The target is an SCP2 domain-containing protein from the Asgard group of archaea, and the sequence used may be one domain of it.

Target sequence: MAEMDEVMEILEAQKAKYTNQKVAKFFKTWSKKLQYHFTDIDEYYVIELVKGEPKPIVKEKLENPDIMYSMSTDTFIEMNTGQLSGFKAYQRKLLKIKATMPEIMKLQKLDKL

Starting minibinder, 90 residues: QKEVDFPDGFFADFIIKSIYRLREAEKLLGRKDPKAEAVIAMLQKVPSDAPNVEDILNEAEDVGDELEMELTDAQLLEVDRYLMEKWQAL

Structure prediction before any mutation:
């Protein structure tokens, strides 16, 4: 179980990526609720986009998010500190994604920031 | 990226959608891009369980990003709609 201050710092950095000029153009059409489920602590966080603009992160479990990531806090940190690729995490069943393939492909744009 | 161990279907679908994305971008730009054509050729040949499939998919993403940066917002919406249409048809 990872330290939650680091988890939240990384999650805020993930939110901030949507405004990065290298990728913001591609997300202008997205009005979506992205839910992160940290399975080892059973906590849920939501990043909502409105026409590509991220709202403040809220701690909330949504009944019907548009996109959901499920992983341990340790996996989340490893993925965002260069220790584990998203592809590898998915293949090893450390990461579960509920999203369409086009959505997964677009989310990859964030991995290069 | 390290050694890749594949679940069935995910990478195959990813490969197909990557080709569709590149071709739709070329159609909207009105040209065939040499880098896009090269990566499409690789995508058409790569087995979904190949150890280098991630590298090829990452290159396809980079090339697609470059093409999409040339598109208008309306054209980017067309790419998004096209990919969703193709995903739903499978």
């Amino acid at each position: 179980m990872a330290e939650m201050d680091e988890v939240m710092e990384i999650l805020e950095a993930q939110k901030a990526k949507y405004t990065n000029q290298k990728v913001a153009k591609f997300f202008k059409t997205w009005s979506k609720k992205l839910q992160y489920h940290f399975t080892d602590i059973d906590e849920y966080y939501v990043i909502e986009l409105v026409k590509g603009e991220p709202k403040p992160i809220v701690k909330e479990k949504l009944e019907n998010p548009d996109i959901m990531y499920s992983m341990s806090t340790d996996t989340f940190i490893e993925m965002n500190t260069g220790q584990l690729s998203g592809f590898k995490a998915y293949q090893r069943k450390l990461l579960k994604i509920k999203a369409t393939m086009p959505e997964i492909m677009k989310l990859q744009k964030l991995d290069k920031l | 990226q390290k050694e890749v161990d594949f679940p069935d279907g995910f990478f195959a679908d990813f490969i197909i959608k990557s080709i569709y994305r590149l071709r739709e971008a070329e159609k909207l730009l009105g040209r065939k891009d040499p880098k896009a054509e090269a990566v499409i050729a690789m995508l058409q040949k790569v087995p979904s369980d190949a150890p280098n499939v991630e590298d090829i998919l990452n290159e396809a993403e980079d090339v697609g990003d470059e093409l999409e940066m040339e598109l208008t917002d309306a054209q980017l919406l067309e790419v998004d709609r096209y990919l969703m249409e193709k995903w739903q048809a499978l």

The site on the target is mostly helical. It offers nonpolar side chains, including Phe26, Phe87, Tyr90, Met101, Pro102 and Met105, among many lysines, including Lys28, Lys88, Lys106, Lys109 and Lys112.

All structures and binding outcomes here are predictions, with no experimental measurements behind them. Each candidate is compared with its parent, the best design so far, and its changes carry forward only if it becomes the new parent.

## Candidate 1: W87M

Binder Trp87, in helix 4, rests against target Thr100, Met101 and Pro102. In the prediction, W87M appears to impair binding severely. Methionine keeps two of these partners but loses Met101, suggesting that the broad indole ring covers this patch better than a narrow chain.

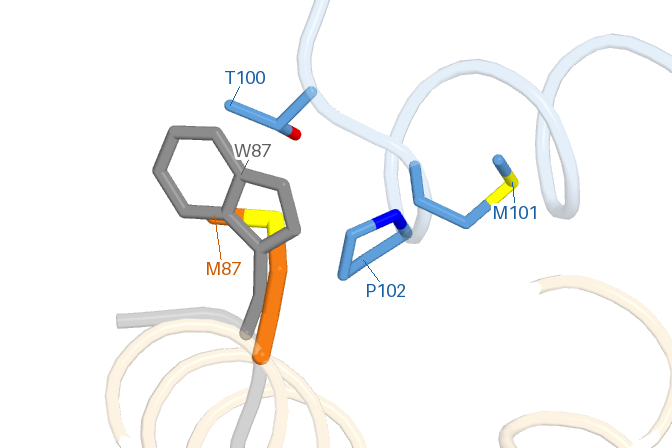
W87M beside target Thr100, Met101 and Pro102, with the old side chain gray, the new one orange and target residues blue. These views use one predicted model apiece and draw its polar contacts as dashes; the text counts only contacts that most of the models share.

## Candidate 2: E61S

Binder Glu61, in helix 3, only grazes target Met105, Gln108, Lys109 and Lys112. Note re E61S: greatly improves predicted affinity, and this becomes the parent. Serine hydrogen-bonds to target Gln108 and Lys112, and binder Asn58 also bonds to that glutamine. A short polar group probably fits where the longer glutamate cannot settle.

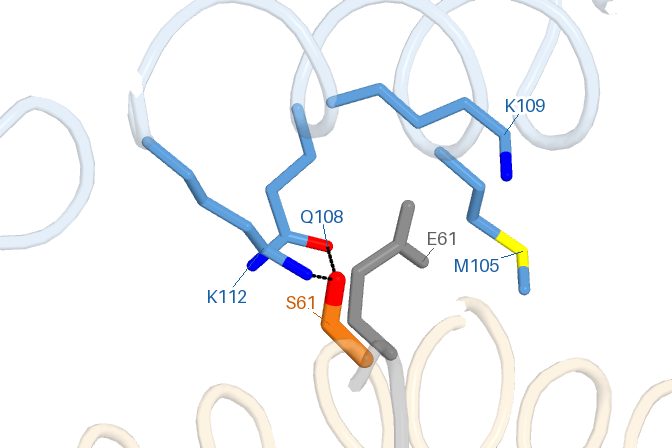
E61S with target Gln108, Lys109 and Lys112.

## Candidate 3: E54Y

Binder Glu54, in helix 3, hydrogen-bonds to target Ser85, lies against Phe87 and forms a salt bridge with Lys88. The computed outcome of E54Y for target engagement is a large loss. Tyrosine touches target Phe87 and Lys88 without either polar link, and binder Leu57 loses the phenylalanine. The ring's bulk may disturb the neighboring packing.

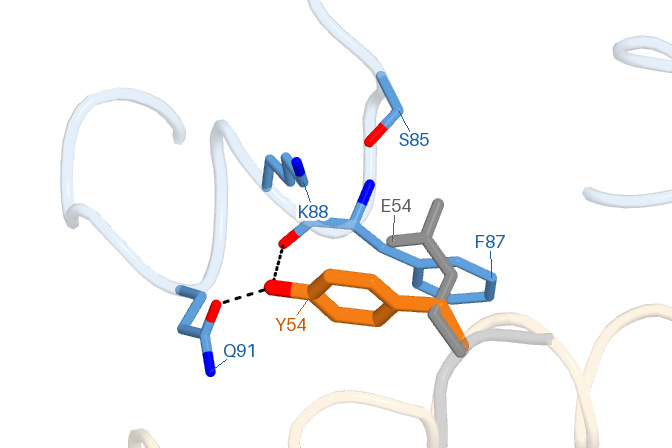
E54Y with target Ser85, Phe87 and Lys88.

## Candidate 4: F14V

Binder Phe14, in helix 1, spans target Phe87, Met101 and Met105. F14V appears to impair modelled binding sharply. Valine reaches only Met101, and binder Lys17, Arg21 and Leu57 each lose a contact with the same patch. Valine is probably too short to fill this space.

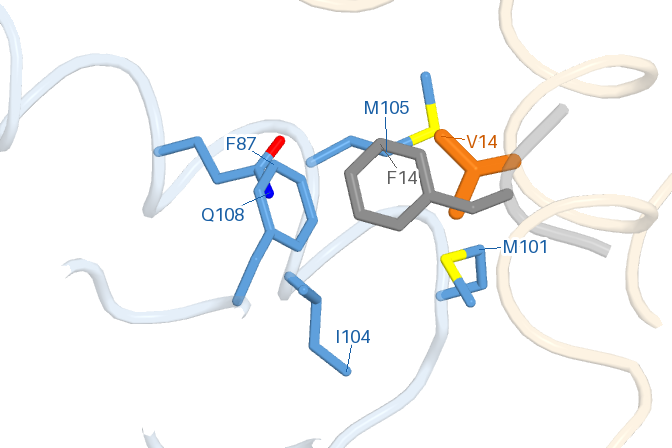
F14V with target Phe87, Met101 and Met105.

## Candidate 5: E3D, F14R

Binder Glu3, in the N-terminal loop, brushes target Lys98 and Ala99, while binder Phe14 meets target Phe87, Met101 and Met105. Note re this pair: weakens predicted affinity. The aspartate scarcely reaches target Tyr90, and the arginine keeps only Met101. A charge in a nonpolar patch is the likely cost, though neither change is isolated.

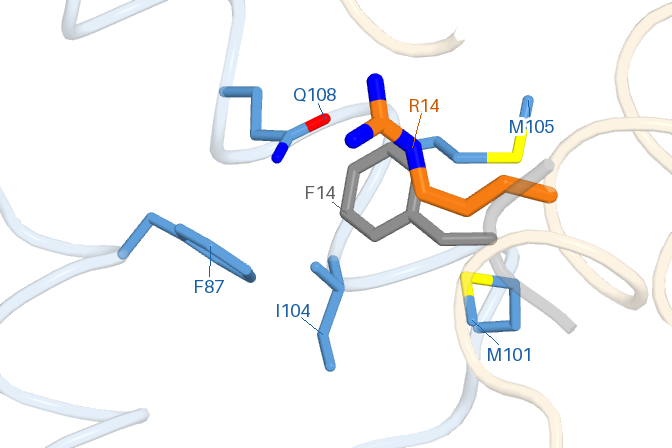
F14R with target Phe87, Met101 and Met105.

## Candidate 6: E3Y, F6N

In the binder's loop, Glu3 skims target Lys98 and Ala99, and Phe6 contacts target Tyr90, Leu95 and Lys96. The predicted outcome for engagement is an improvement, and both changes enter the parent. Tyrosine lies against target Lys98 and Ala99, the asparagine only grazes Tyr90, and binder Pro7 gains target Lys93. The loop may sit better as a whole, with credit belonging to the pair.

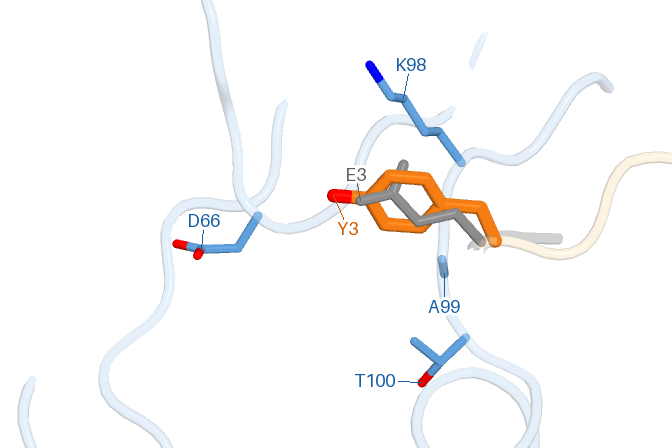
E3Y with target Lys98, Ala99 and Thr100.

## Candidate 7: Y3R, F11A, Y82K

Binder Tyr3 contacts target Lys98 and Ala99, binder Phe11 in helix 1 contacts target Phe87 and Gln91, and binder Tyr82 in helix 4 has no steady partner. These changes appear to have little effect on predicted binding. Arginine keeps both contacts and hydrogen-bonds to the backbone of target Asp66, alanine retains Phe87, and lysine stays unengaged. Small gains and losses may cancel.

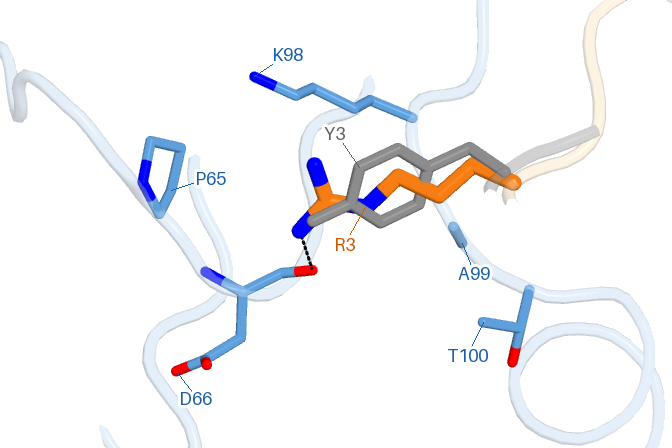
Y3R with target Asp66, Lys98 and Ala99.

## Candidate 8: F11R

Binder Phe11 leans on target Phe87 and Gln91. Note re F11R: leaves predicted affinity about as is. Arginine still meets the phenylalanine and hydrogen-bonds to the glutamine, so an aromatic ring seems unnecessary here.

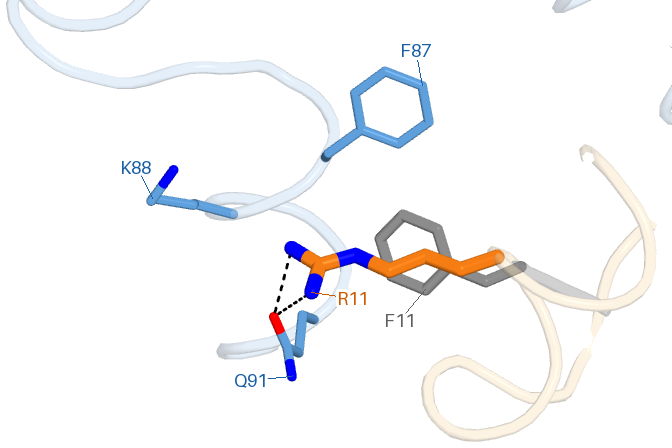
F11R with target Phe87, Lys88 and Gln91.

## Candidate 9: S61Y, W87Q

Binder Ser61 hydrogen-bonds to target Gln108 and Lys112, and binder Trp87 covers target Thr100, Met101 and Pro102. The modelled outcome for engagement is a loss. Tyrosine trades serine's bonds for packing and a bond to the backbone of target Lys109. Glutamine loses target Met101, as methionine does at this position, which may account for the decline without S61Y being at fault.

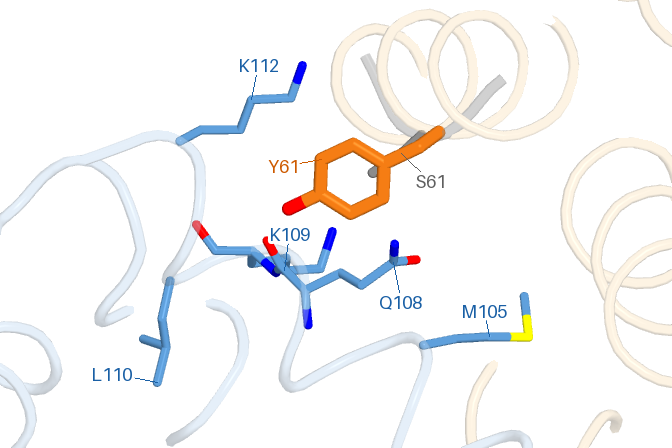
S61Y with target Gln108, Lys109 and Lys112.

## Candidate 10: Y3L, D5N

In the binder's loop, Tyr3 rests on target Lys98 and Ala99, and Asp5 brushes target Tyr90. The pair appears to leave computed binding much the same. Leucine makes only glancing contact and asparagine nothing steady, suggesting that neither old side chain is essential.

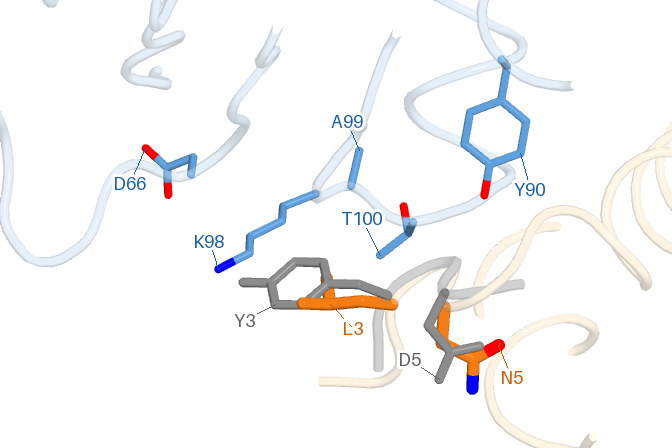
Y3L and D5N with target Tyr90, Lys98 and Ala99.

## Candidate 11: E54N, L76I, L83M

Binder Glu54 engages target Ser85, Phe87 and Lys88. In binder helix 4, Leu76 meets target Lys25 and Phe26, and Leu83 meets target Pro102. Note re these changes: predicted affinity holds about level. Asparagine keeps only target Phe87, isoleucine keeps both partners, and methionine adds target Met105. Either the glutamate's polar links are dispensable or the other changes offset their loss.

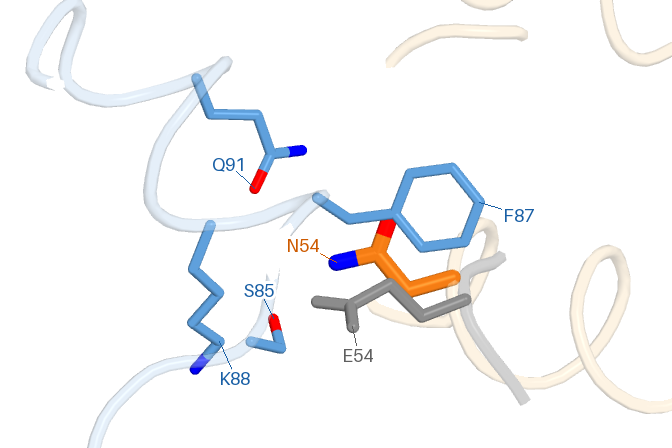
E54N with target Ser85, Phe87 and Lys88.

## Candidate 12: F11A, F14M

Binder Phe11 touches target Phe87 and Gln91, and binder Phe14 touches target Phe87, Met101, Met105 and Gln108. The predicted outcome for engagement is essentially no change. Alanine retains target Phe87. Unlike valine or arginine at position 14, methionine holds both target Met101 and Met105, so a long nonpolar chain may suffice.

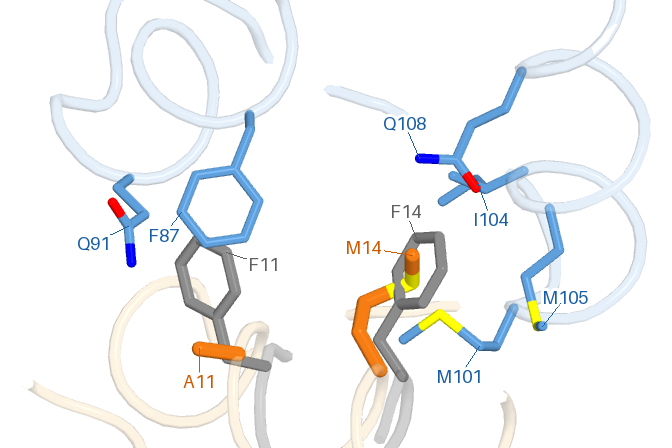
F14M and F11A with target Phe87, Gln91, Met101 and Met105.

## Candidate 13: D65W

Binder Asp65, in helix 3, forms salt bridges with target Lys109 and Lys112. D65W appears to have no clear effect on predicted binding. Tryptophan lies against both lysines and target Lys22, Val23 and Phe26. The wider packing plausibly repays the lost charge pairing.

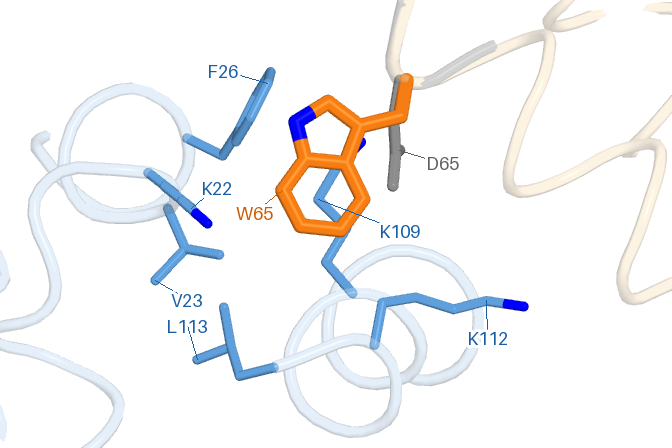
D65W with target Lys22, Val23, Phe26, Lys109 and Lys112.

## Candidate 14: K2A

Binder Lys2, in the loop, hardly reaches target Thr100. Note re K2A: leaves computed affinity roughly as is. Alanine meets target Lys98, binder Tyr3 shifts to target Met101, and binder Val4 loses its backbone hydrogen bond with target Ala99. The loop seems to have several comparable arrangements.

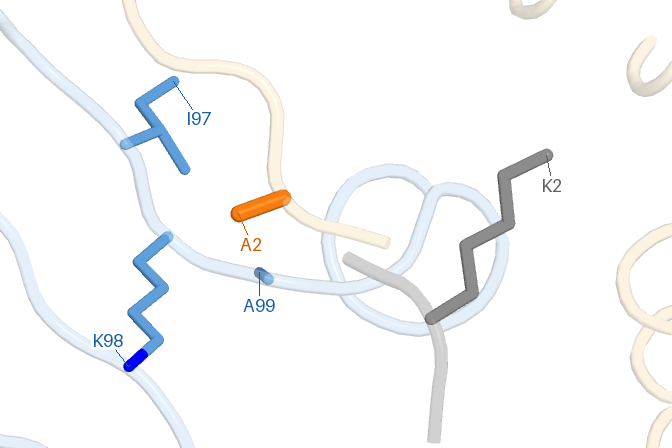
K2A with target Ile97, Lys98 and Ala99, the old binder overlaid on the new pose.

## Candidate 15: P7D, F10D, F11R

In binder helix 1, Pro7 contacts target Tyr90 and Lys93; Phe10 contacts target Phe87, Tyr90, Met101 and Ile104; and Phe11 contacts target Phe87 and Gln91. The modelled outcome for engagement is little change. Packing thins at all three positions, but binder Asp10 hydrogen-bonds to target Tyr90, and binder Asn6 to target Lys93 and Ile97. These bonds may compensate.

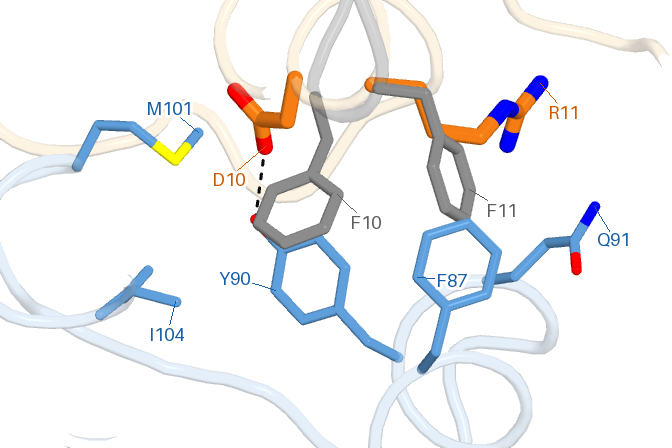
F10D and F11R with target Phe87, Tyr90, Gln91 and Met101.

## Candidate 16: Y3L

Binder Tyr3 lies along target Lys98 and Ala99. Y3L alone appears to make little difference to predicted binding. Leucine keeps only Ala99, implying that the ring's contact with the lysine contributes little.

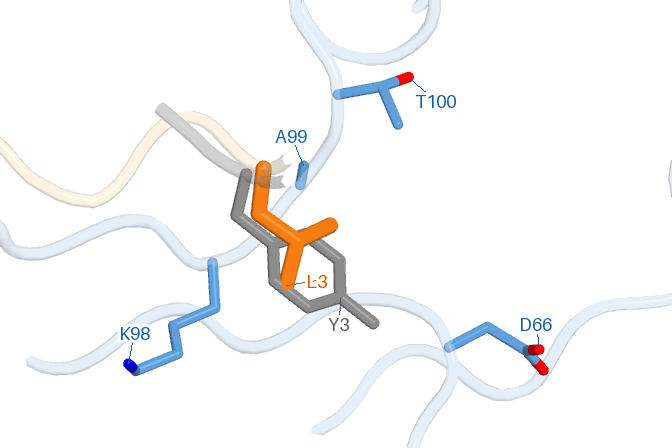
Y3L with target Lys98 and Ala99.

## Candidate 17: K2F, S18N, L83P

Binder Lys2 grazes target Thr100, binder Ser18 in helix 1 grazes target Met105, and binder Leu83 rests on target Pro102. Note re this set: weakens predicted affinity. Phenylalanine gains target Lys98 and Ala99, asparagine stays marginal, and proline has no steady partner. Binder Val4 also loses packing and its backbone bond. Proline may disrupt helix 4, though its share is not isolated.

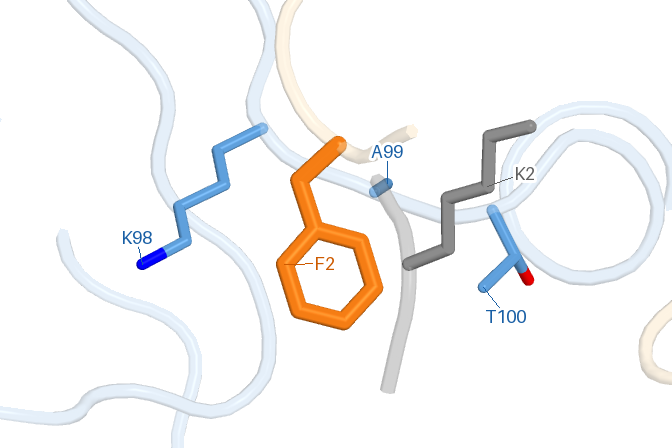
K2F with target Lys98, Ala99 and Thr100, the old binder overlaid on the new pose.

## Candidate 18: Y3V, F11A, K17M

Binder Tyr3 meets target Lys98 and Ala99, binder Phe11 meets target Phe87 and Gln91, and binder Lys17 in helix 1 meets target Met101 and Met105. The computed outcome for engagement is an improvement, and all three changes enter the parent. Valine keeps both partners, alanine keeps target Phe87, and methionine adds target Pro102. Binder Val4 gains target Tyr90 and Ile97. An uncharged chain plausibly suits the target's methionines better than lysine, but K17M is not tested alone.

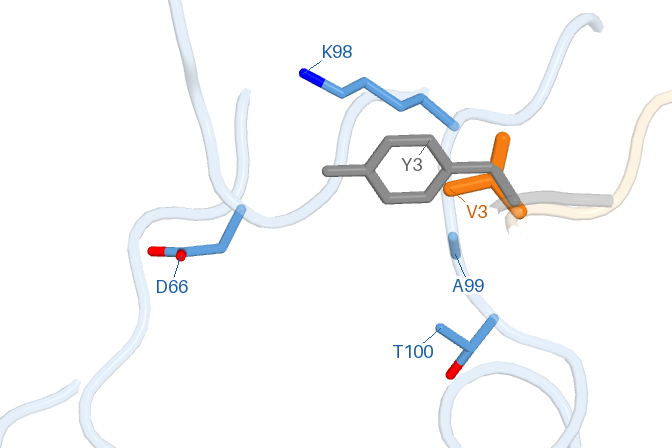
Y3V with target Lys98 and Ala99.

## Candidate 19: V3M

Binder Val3 sits against target Lys98 and Ala99. V3M appears to have no appreciable effect on predicted binding. Methionine keeps both and adds target Thr100, an extra contact that probably matters little in this adaptable loop.

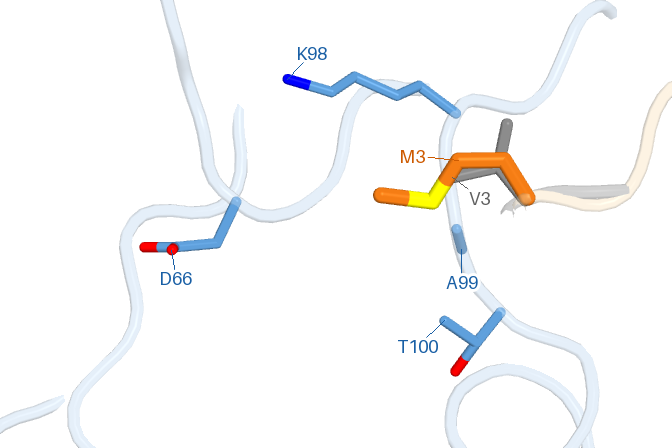
V3M with target Lys98, Ala99 and Thr100.

## Overall best design

Candidate 18 ranks highest, with predicted binding far better than the start's and a confidently modelled interface. Relative to the start, it carries E3V, F6N, F11A, K17M and E61S.

Final sequence: QKVVDNPDGFAADFIIMSIYRLREAEKLLGRKDPKAEAVIAMLQKVPSDAPNVEDILNEASDVGDELEMELTDAQLLEVDRYLMEKWQAL

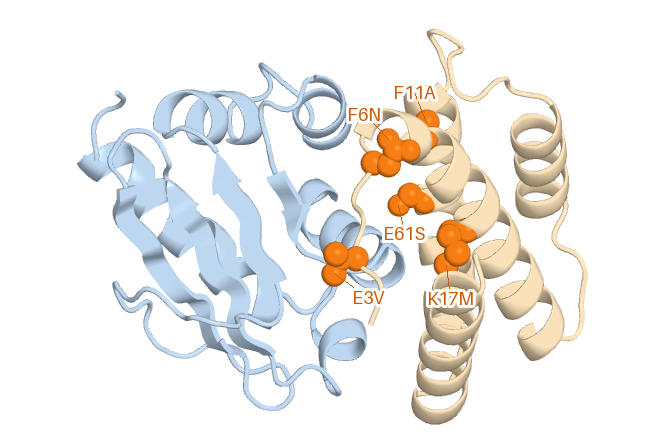
The final complex, with the target pale blue, the binder pale orange and side chains that differ from the start as orange spheres.

## What this target wants from a binder

The predictions favor nonpolar coverage of target Met101, Pro102 and Met105. On the binder, that means tryptophan at 87 and a large hydrophobic residue at 14, either phenylalanine or, alongside F11A, methionine. Methionine at 17 fits this picture, though its support comes from a combined change.

Beside that patch, they favor a small polar residue, serine, at binder position 61, bonding to target Gln108 and Lys112. Binder Glu54, Asp62, Asp65, Glu68, Asp73 and Asp80 pair with the target's lysines, although the bridges at 54 and 65 can be given up in candidates that gain packing. Binder positions 3 and 11 accept varied side chains, and extra contacts alone do not ensure better predicted binding.

The predictions argue against a short or charged residue at binder position 14, a smaller replacement for Trp87, tyrosine at 54, glutamate at 61 and, less certainly, proline within helix 4.